Editing a minibinder against a MoaD/ThiS family protein from Actinomycetota

Target sequence: MSSALPIGTQIEGVQVRFWAGAKSAAGRSEMVVAPGSAREILAQLRGELGESFYSIAANSSLLLDGGALHDLDRPLFPGSTLEILPPFAGG

Starting binder: QSSEAIPEEISQIFLERFPDAEKMSDEEKKRYLREIFKEQGYDNVSDDYIEMDVRLFVAMLRERQ

A model of the two together, with the target as the first chain:
């Protein structure tokens, strides 16, 4: 495992982790994005990863640093980890 | 019509069997969740999905106090 995690970008970034169907739709397990609220980050990911990804992500549960995130307009600080966890039955 | 990330019946069974689930390691939670999924007829749940469920389950426990 490399110790070269995005050190140059982590000063200003939020790490996004994708699980299950969100990982498949994103084509990757994680990425770093510009800081903002979860709503803003999801909008950015919609533009970068496309509508099929967004349809999954918009119905997903969100975790901020391992805790449930319910307020999508709460600003996320640089260095935070946002996780996207899709529903089980894919409804 | 349920759309939860973890089926309610699975989480309910887990909590009934393991009232001290918050004290379990994540690896223990993963093993026992897989067993419960298997008992409920979900034999092909991926390791990735089980790991996701453990993370969600921990967050749910933290919200309950």
């Amino acid at each position: 495992m490399s110790s070269a995690l995005p050190i140059g970008t982590q000063i200003e970034g939020v790490q996004v982790r994708f699980w299950a169907g969100a990982k498949s739709a994103a084509g990757r397990s994680e990425m770093v994005v510009a800081p903002g609220s979860a709503r803003e980050i999801l909008a950015q990911l919609r533009g970068e990863l496309g509508e099929s990804f967004y349809s999954i992500a918009a119905n997903s549960s969100l975790l901020l640093d391992g805790g449930a995130l319910h307020d999508l307009d709460r600003p996320l600080f640089p260095g935070s980890t946002l996780e996207i966890l899709p529903p089980f039955a894919g409804g | 019509q349920s759309s939860e990330a973890i089926p309610e019946e699975i989480s309910q069974i887990f909590l009934e069997r393991f009232p001290d689930a918050e004290k379990m390691s994540d690896e223990e939670k993963k093993r026992y969740l897989r067993e419960i999924f298997k008992e409920q007829g979900y034999d092909n749940v991926s390791d990735d999905y089980i790991e996701m469920d453990v993370r969600l389950f921990v967050a749910m426990l933290r919200e309950r106090q």

All structures and effects on binding here are computed predictions, not measured results.

1. The first trial was R55K. The binder's Arg55, in helix 3, lay against the target's Trp19 and formed a salt bridge with Glu83, close to the like-charged Arg17. Our model estimated that the edit left binding about unchanged, so the starting design remained the current lead. Lysine kept all three relationships, suggesting that either long, positive side chain could serve.

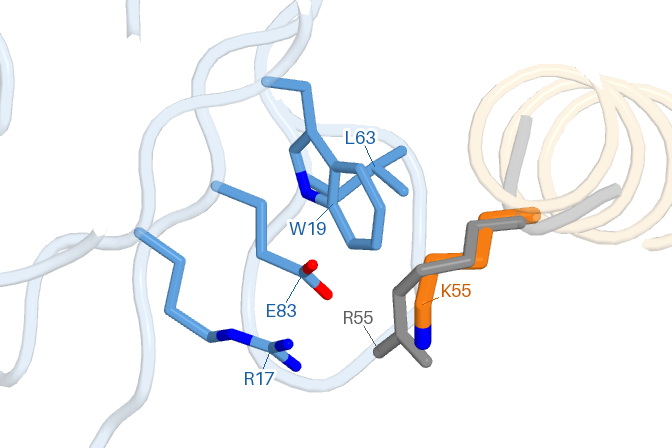
R55K beside the target's Arg17, Trp19, Leu63 and Glu83, with the old side chain gray, the new one orange and target residues blue. In every panel, a dashed line is a polar contact in that particular model; a bond that most other predictions lack is treated as absent in the text.

2. Next came A5M+Y49F+E51L. Ala5, in helix 1, grazed the target's Ser61 and Leu85 through Phe88. In helix 3, Tyr49 rested on the target's Phe88 and Glu51 on its Trp19. For this combination, predicted binding got worse, and it was dropped. The variant had no reliable placement on the target, so there were no new contacts to read, and no single edit could be blamed.

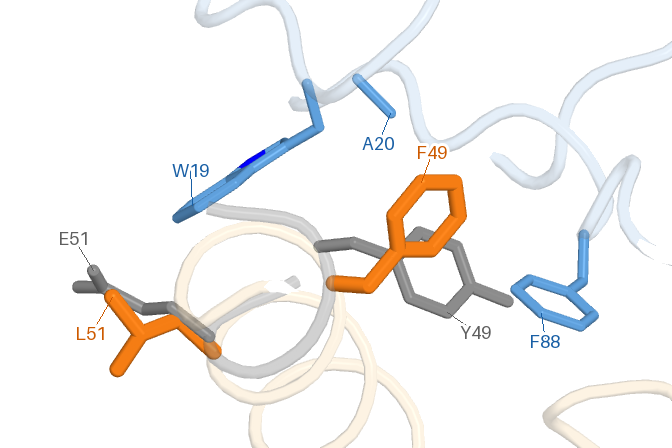
Y49F and E51L with the target's Trp19, Ala20 and Phe88.

3. E4Q altered a helix 1 residue whose backbone hydrogen-bonded to the backbone of the target's Phe88. The variant was expected to bind on par with the current lead and was not kept. Gln4 made the same bond, as one might expect of an interaction that did not involve the side chain.

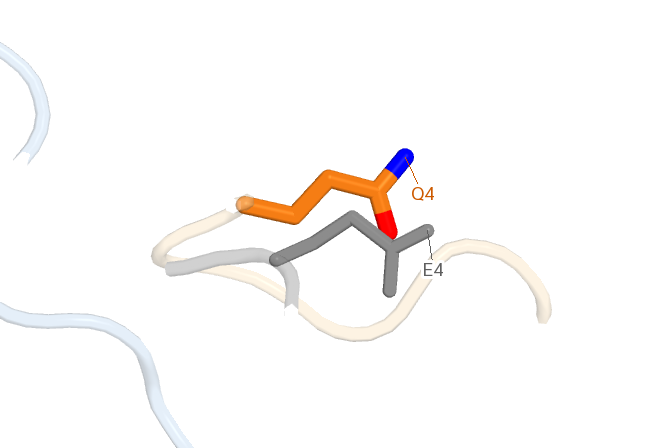
E4Q, with no target residue near enough to draw.

4. K30R changed Lys30 in helix 2, which had no consistent contact with the target. The model estimated essentially no change in binding, and the current lead stood. Arg30 also stayed clear of the target, so trading one positive side chain for another probably had little to act on.

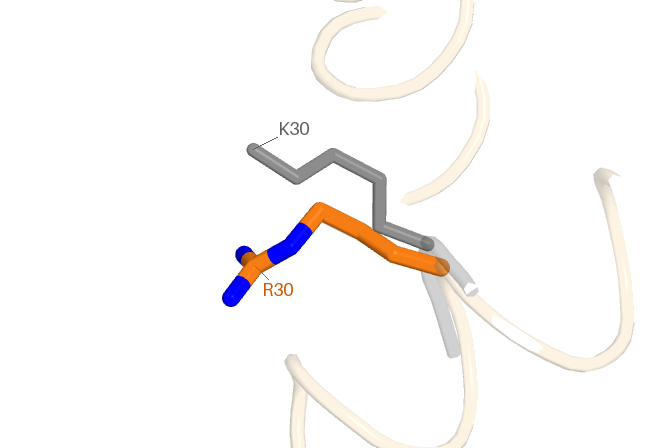
K30R, with no target residue in drawing range.

5. M52L replaced the helix 3 methionine that nestled against the target's Trp19, Ala20 and Leu85. Here, computed binding got worse, and Met52 stayed. The model could not settle on a docking position. Leucine is just as hydrophobic, but shorter and branched, so this patch likely needed methionine's slim, flexible shape as well as its greasiness.

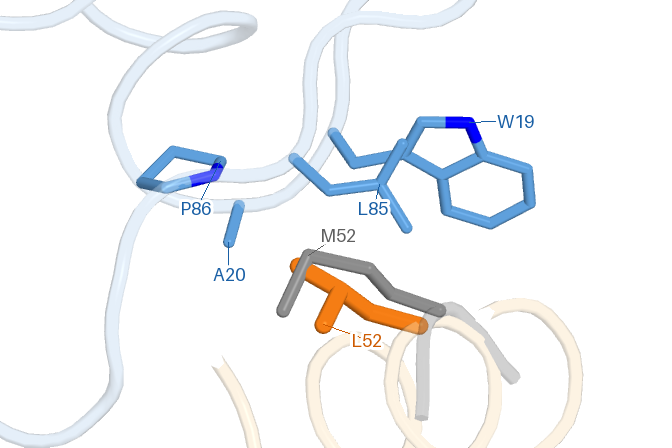
M52L among the target's Trp19, Ala20, Leu85 and Pro86.

6. In Q1P+S3E+R62K, Gln1 at the binder's tip had no regular target contact, Ser3 in helix 1 brushed the target's Pro87, and Arg62 in helix 3 hydrogen-bonded to the backbone of its Gly66. The variant was predicted to bind much like the current lead and was set aside. Pro1 stayed free, Glu3 skimmed the target's Phe88 and Ala89, and Lys62 only grazed Asp65 and Gly66. The binder's Glu4 and Pro7 also lost their contacts with Phe88, and Met52 its contact with Ala20. Apparently these interactions, and the Gly66 bond, were dispensable in this setting.

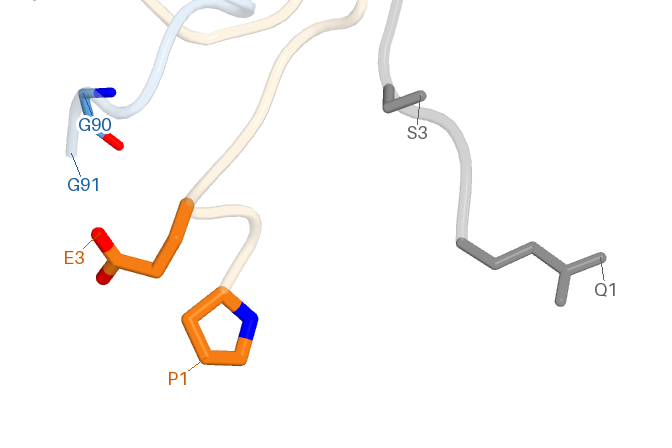
S3E and Q1P near the target's Gly90 and Gly91, with the old binder laid onto the new pose.

7. D48E+Y49Q+R55A fell entirely in helix 3. Asp48 hydrogen-bonded to the backbone of the target's Ala20 and paired with its Lys23, Tyr49 leaned on Phe88, and Arg55 engaged Trp19 and Glu83. Our model estimated that binding held level, so nothing was carried forward. Glu48 kept both polar interactions and added packing on Trp19 and Ala20, while Gln49 still met Phe88. Ala55 gave up the salt bridge and just brushed the target's Leu63 and Leu85. The binder's Leu56 reached Leu85, and Met52 left Ala20. Gains and losses may have cancelled, but the Glu83 bridge did not look indispensable.

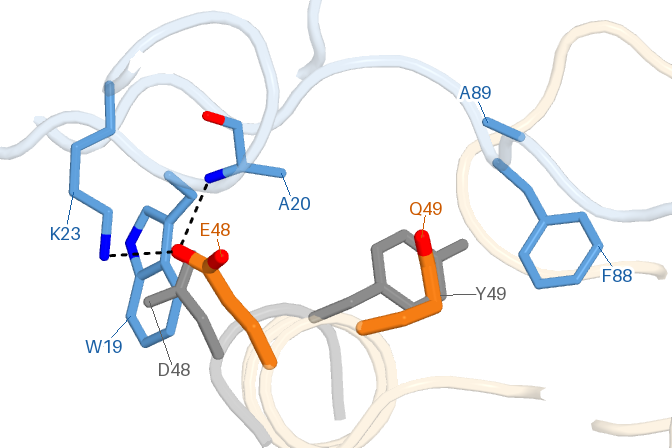
D48E and Y49Q with the target's Trp19, Ala20, Lys23, Phe88 and Ala89.

8. Y42K+R55E+R62Y changed the binder's loop residue Tyr42, which sat against the target's Phe88, along with Arg55, the partner of Glu83, and Arg62, the partner of Gly66. With these edits, predicted binding got far worse, and they were discarded. No trustworthy pose emerged. Losing an aromatic neighbor of Phe88, reversing a charge or adding a bulky ring could each have contributed.

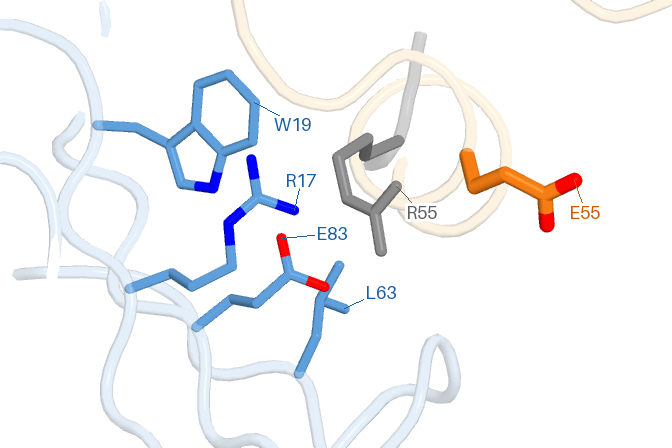
R55E near the target's Arg17, Trp19, Leu63 and Glu83, with the variant laid onto the earlier design's pose.

9. R55E was then tried alone, at the same spot beside the target's Trp19 and Glu83. This variant was expected to bind far more weakly than the current lead and was rejected. It too lacked a dependable pose, so this edit could have sufficed to sink trial 8. Since lysine was tolerated here, as was alanine alongside other edits, repulsion from Glu83 seemed a likelier cause than the missing salt bridge alone.

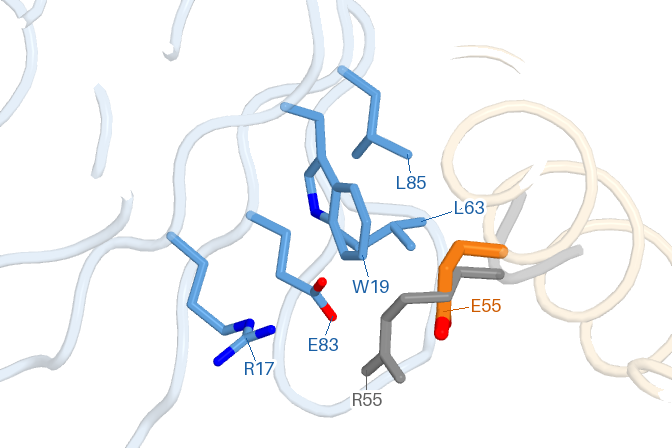
R55E with the target's Arg17, Trp19, Leu63, Glu83 and Leu85.

10. A5H put a ring on helix 1, where Ala5 had lightly touched the target's Ser61 and Leu85 through Phe88. The model estimated no real change in binding, and Ala5 remained. His5 settled against the target's Pro87, but Glu4 lost its backbone bond to Phe88 and Met52 its contact with Ala20. The extra bulk seemed to exchange contacts without any net benefit.

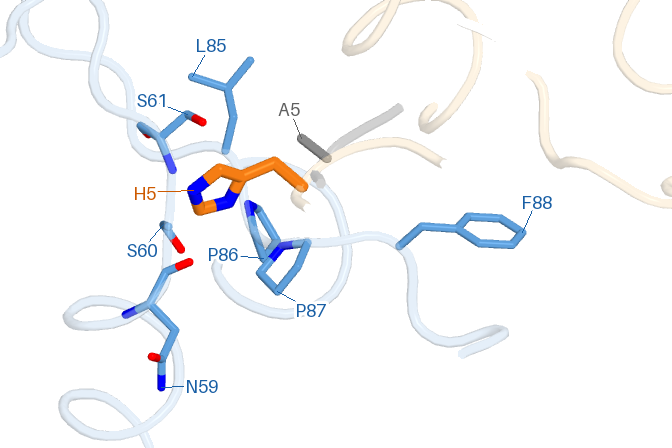
A5H beside the target's Asn59 through Ser61 and Leu85 through Phe88.

11. P7T+D48E+R55K combined a change at Pro7, which lay on the target's Phe88 from helix 1, with changes at Asp48 and Arg55, the partners of its Lys23 and Glu83. For this set, predicted binding got better, and it became the current lead. Thr7 only skimmed Phe88, Glu48 added packing on Trp19 and Ala20 to its polar interactions, and Lys55 kept arginine's contacts. The binder's Ser3 and Val45 now met Phe88 and Met52 reached Pro86, though Glu4's backbone bond disappeared. Glutamate's extra reach or removing a proline from the helix may have helped, but neither was isolated, and R55K alone had been neutral.

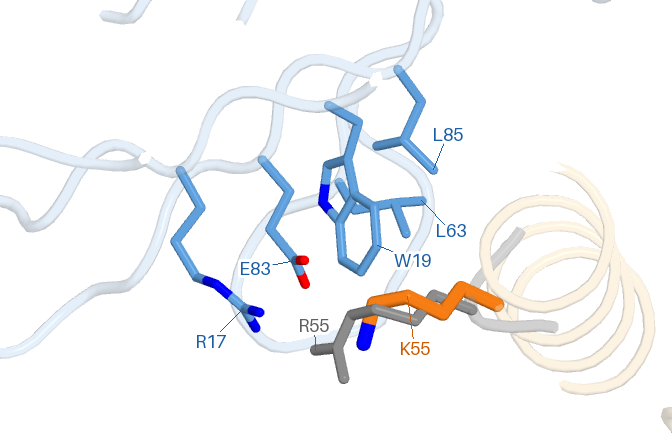
R55K with the target's Arg17, Trp19, Leu63, Glu83 and Leu85.

12. I13S changed Ile13, a helix 1 residue with no lasting target contact. The variant was predicted to bind more weakly than the current lead and was dropped. Ser13 stayed away from the target too. Thr7 gained a hydrogen bond to the backbone of the target's Phe88, while Ser3 lost Phe88 and Met52 lost Ala20. Isoleucine may have supported the binder's own fold in a way that small, polar serine could not.

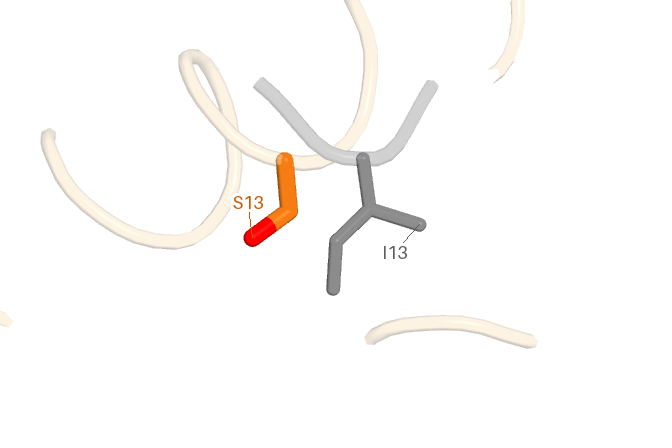
I13S, with no target residue close enough to show.

13. E48L replaced the helix 3 glutamate that lay across the target's Trp19 and Ala20, bonded to the Ala20 backbone and paired with Lys23. Our model estimated that this sharply diminished binding, so Glu48 stayed. The variant had no convincing pose. Leucine could offer packing but neither a side-chain hydrogen bond nor a charge, so the carboxylate shared by aspartate and glutamate was probably what mattered.

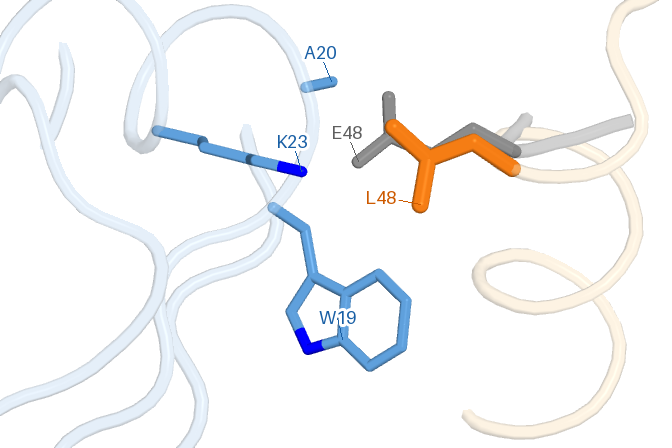
E48L facing the target's Trp19, Ala20 and Lys23.

14. M52Y revisited Met52, which by then touched the target's Trp19, Ala20, Leu85 and Pro86. With tyrosine, computed binding got far worse, and the edit was rejected. Again the binder could not be placed with confidence. Together with M52L, this suggested a snug site that accepted a flexible, unbranched chain more readily than a branch or a rigid ring.

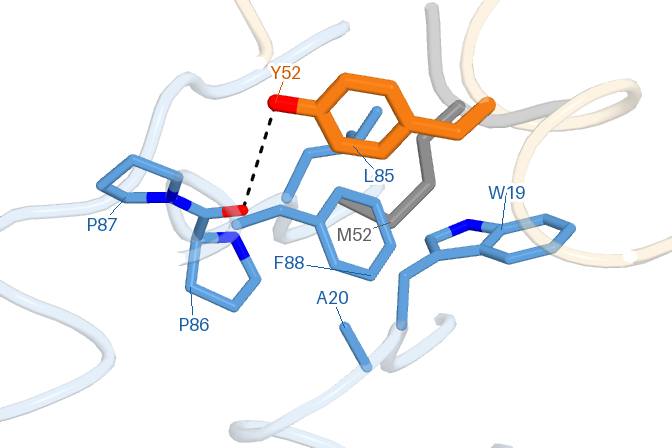
M52Y among the target's Trp19, Ala20 and Leu85 through Phe88.

15. Y49S removed the helix 3 ring that rested against the target's Ala20 and Phe88. The variant was expected to bind far more strongly than the current lead and took its place. Ser49 made no sustained target contact. Instead, Thr7 hydrogen-bonded to the Phe88 backbone, and Leu56 moved from the target's Leu85 to Ser61, while Ser3 stopped packing on Phe88. Tyrosine may have crowded the target's tail, which a small residue let settle. That would fit the lack of improvement in the earlier combinations containing the larger Phe49 or Gln49.

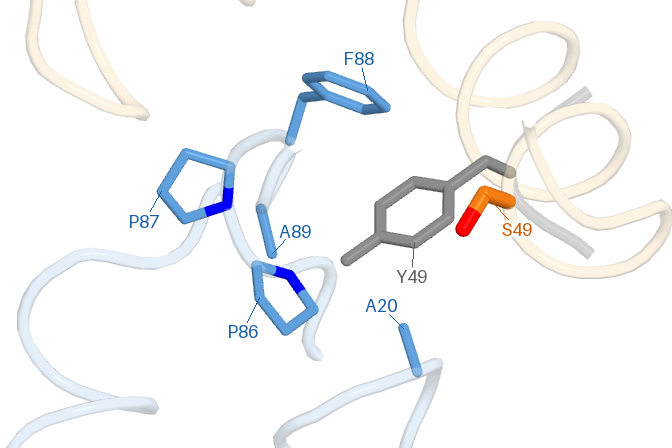
Y49S near the target's Ala20 and Pro86 through Ala89.

16. R31K swapped positive residues in helix 2, where Arg31 had no regular contact with the target. The model estimated a large drop in binding, and Arg31 was retained. Lys31 made no consistent contact either. The binder lost its Glu4–Pro87, Thr7–Phe88 and Lys55–Leu63 contacts with the target, and gained Leu56–Leu85, Ala59–Ala68 and Arg62–Gly66. These shifts did not readily explain so large an effect, though arginine may have had a structural role within the binder.

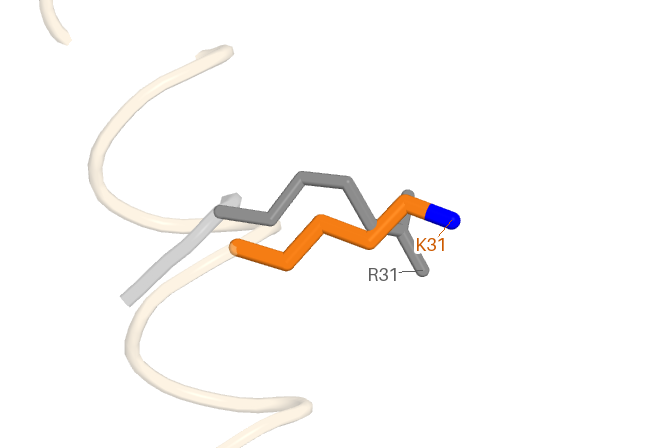
R31K, with no target residue near enough to appear.

17. E4K+T7E+E63D touched both ends of the binder. Glu4 and Thr7 lay against the target's Pro87, with Thr7 also bonded to the Phe88 backbone. Glu63, in helix 3, rested on the target's Ala68 and His70 and hydrogen-bonded to His70. Here, predicted binding got far worse, and the set was discarded. Lys4 and Glu7 still met Pro87, but the bond to Phe88 was gone. The shorter Asp63 kept its hydrogen bond and lost its packing, and Met52 left Ala20. Any of these losses could have mattered.

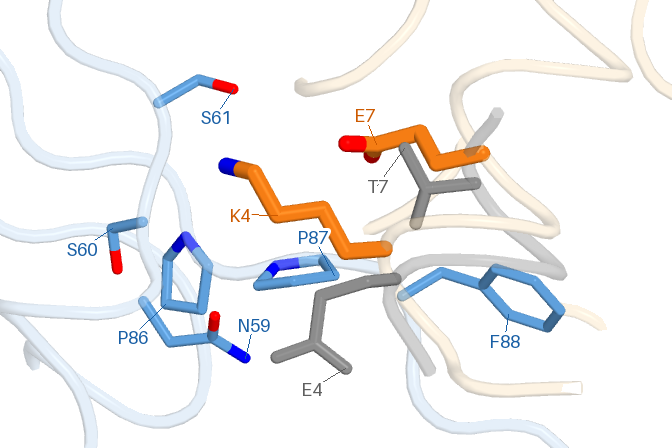
T7E and E4K with the target's Asn59 through Ser61 and Pro86 through Phe88.

18. In S3P+E4Q+K38A, Ser3 and Glu4 both lay against the target's Pro87, Ser3 also hydrogen-bonded to the Phe88 backbone, and Lys38 in helix 2 had no persistent target contact. The variant was expected to bind more strongly than the current lead and replaced it. Pro3 and Gln4 both packed on Pro87. Pro3 lacked serine's hydrogen bond, Gln4 gained one to the target's Asn59, and Ala38 stayed clear. The new bond, or proline stiffening the start of helix 1, may have helped, but the credit could not be divided, and E4Q alone had been neutral in the starting design.

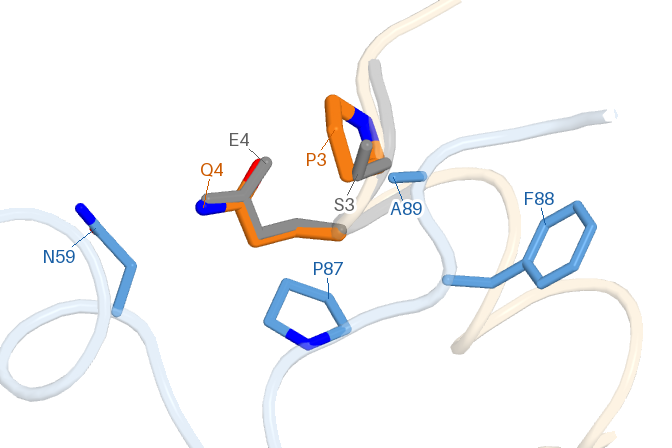
S3P and E4Q beside the target's Asn59, Pro87, Phe88 and Ala89.

The best design overall came from trial 18 and carried S3P+E4Q+P7T+K38A+D48E+Y49S+R55K. Its interface was modelled with confidence, and it was predicted to bind far better than the start.

Final binder: QSPQAITEEISQIFLERFPDAEKMSDEEKKRYLREIFAEQGYDNVSDESIEMDVKLFVAMLRERQ

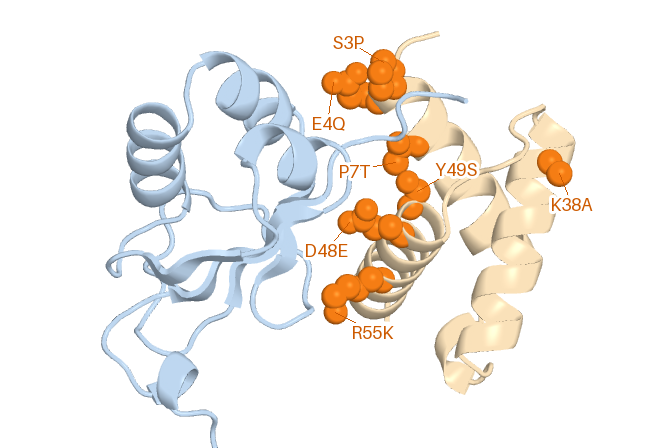
The whole final complex, with the target pale blue, the binder pale orange and side chains that differ from the start as orange spheres.

For this target, the predictions favored a helix laid across its Trp19 and Leu85. On the binder, that meant flexible, hydrophobic Met52, an acid at 48 reaching the target's Lys23 and Ala20 backbone, and a positive residue at 55, or at least no acid, facing Glu83. Glu51, Leu56 and Glu63 extended this face over the target's Trp19, Ser61 and His70, respectively.

They also favored a cradle for the target's tail. The binder's Ile6, Phe37, Tyr42 and Val45 surrounded Phe88, polar Thr7 bonded to its backbone, and small Ser49 apparently left it room. Pro3 and Gln4 covered the target's Pro87, with Gln4 reaching Asn59. The changes to avoid, by these predictions, were a branched or aromatic residue at 52, a hydrophobic one at 48, an acid at 55 and a large ring at 49. Ile13 and Arg31 were also best left alone, even though neither steadily touched the target.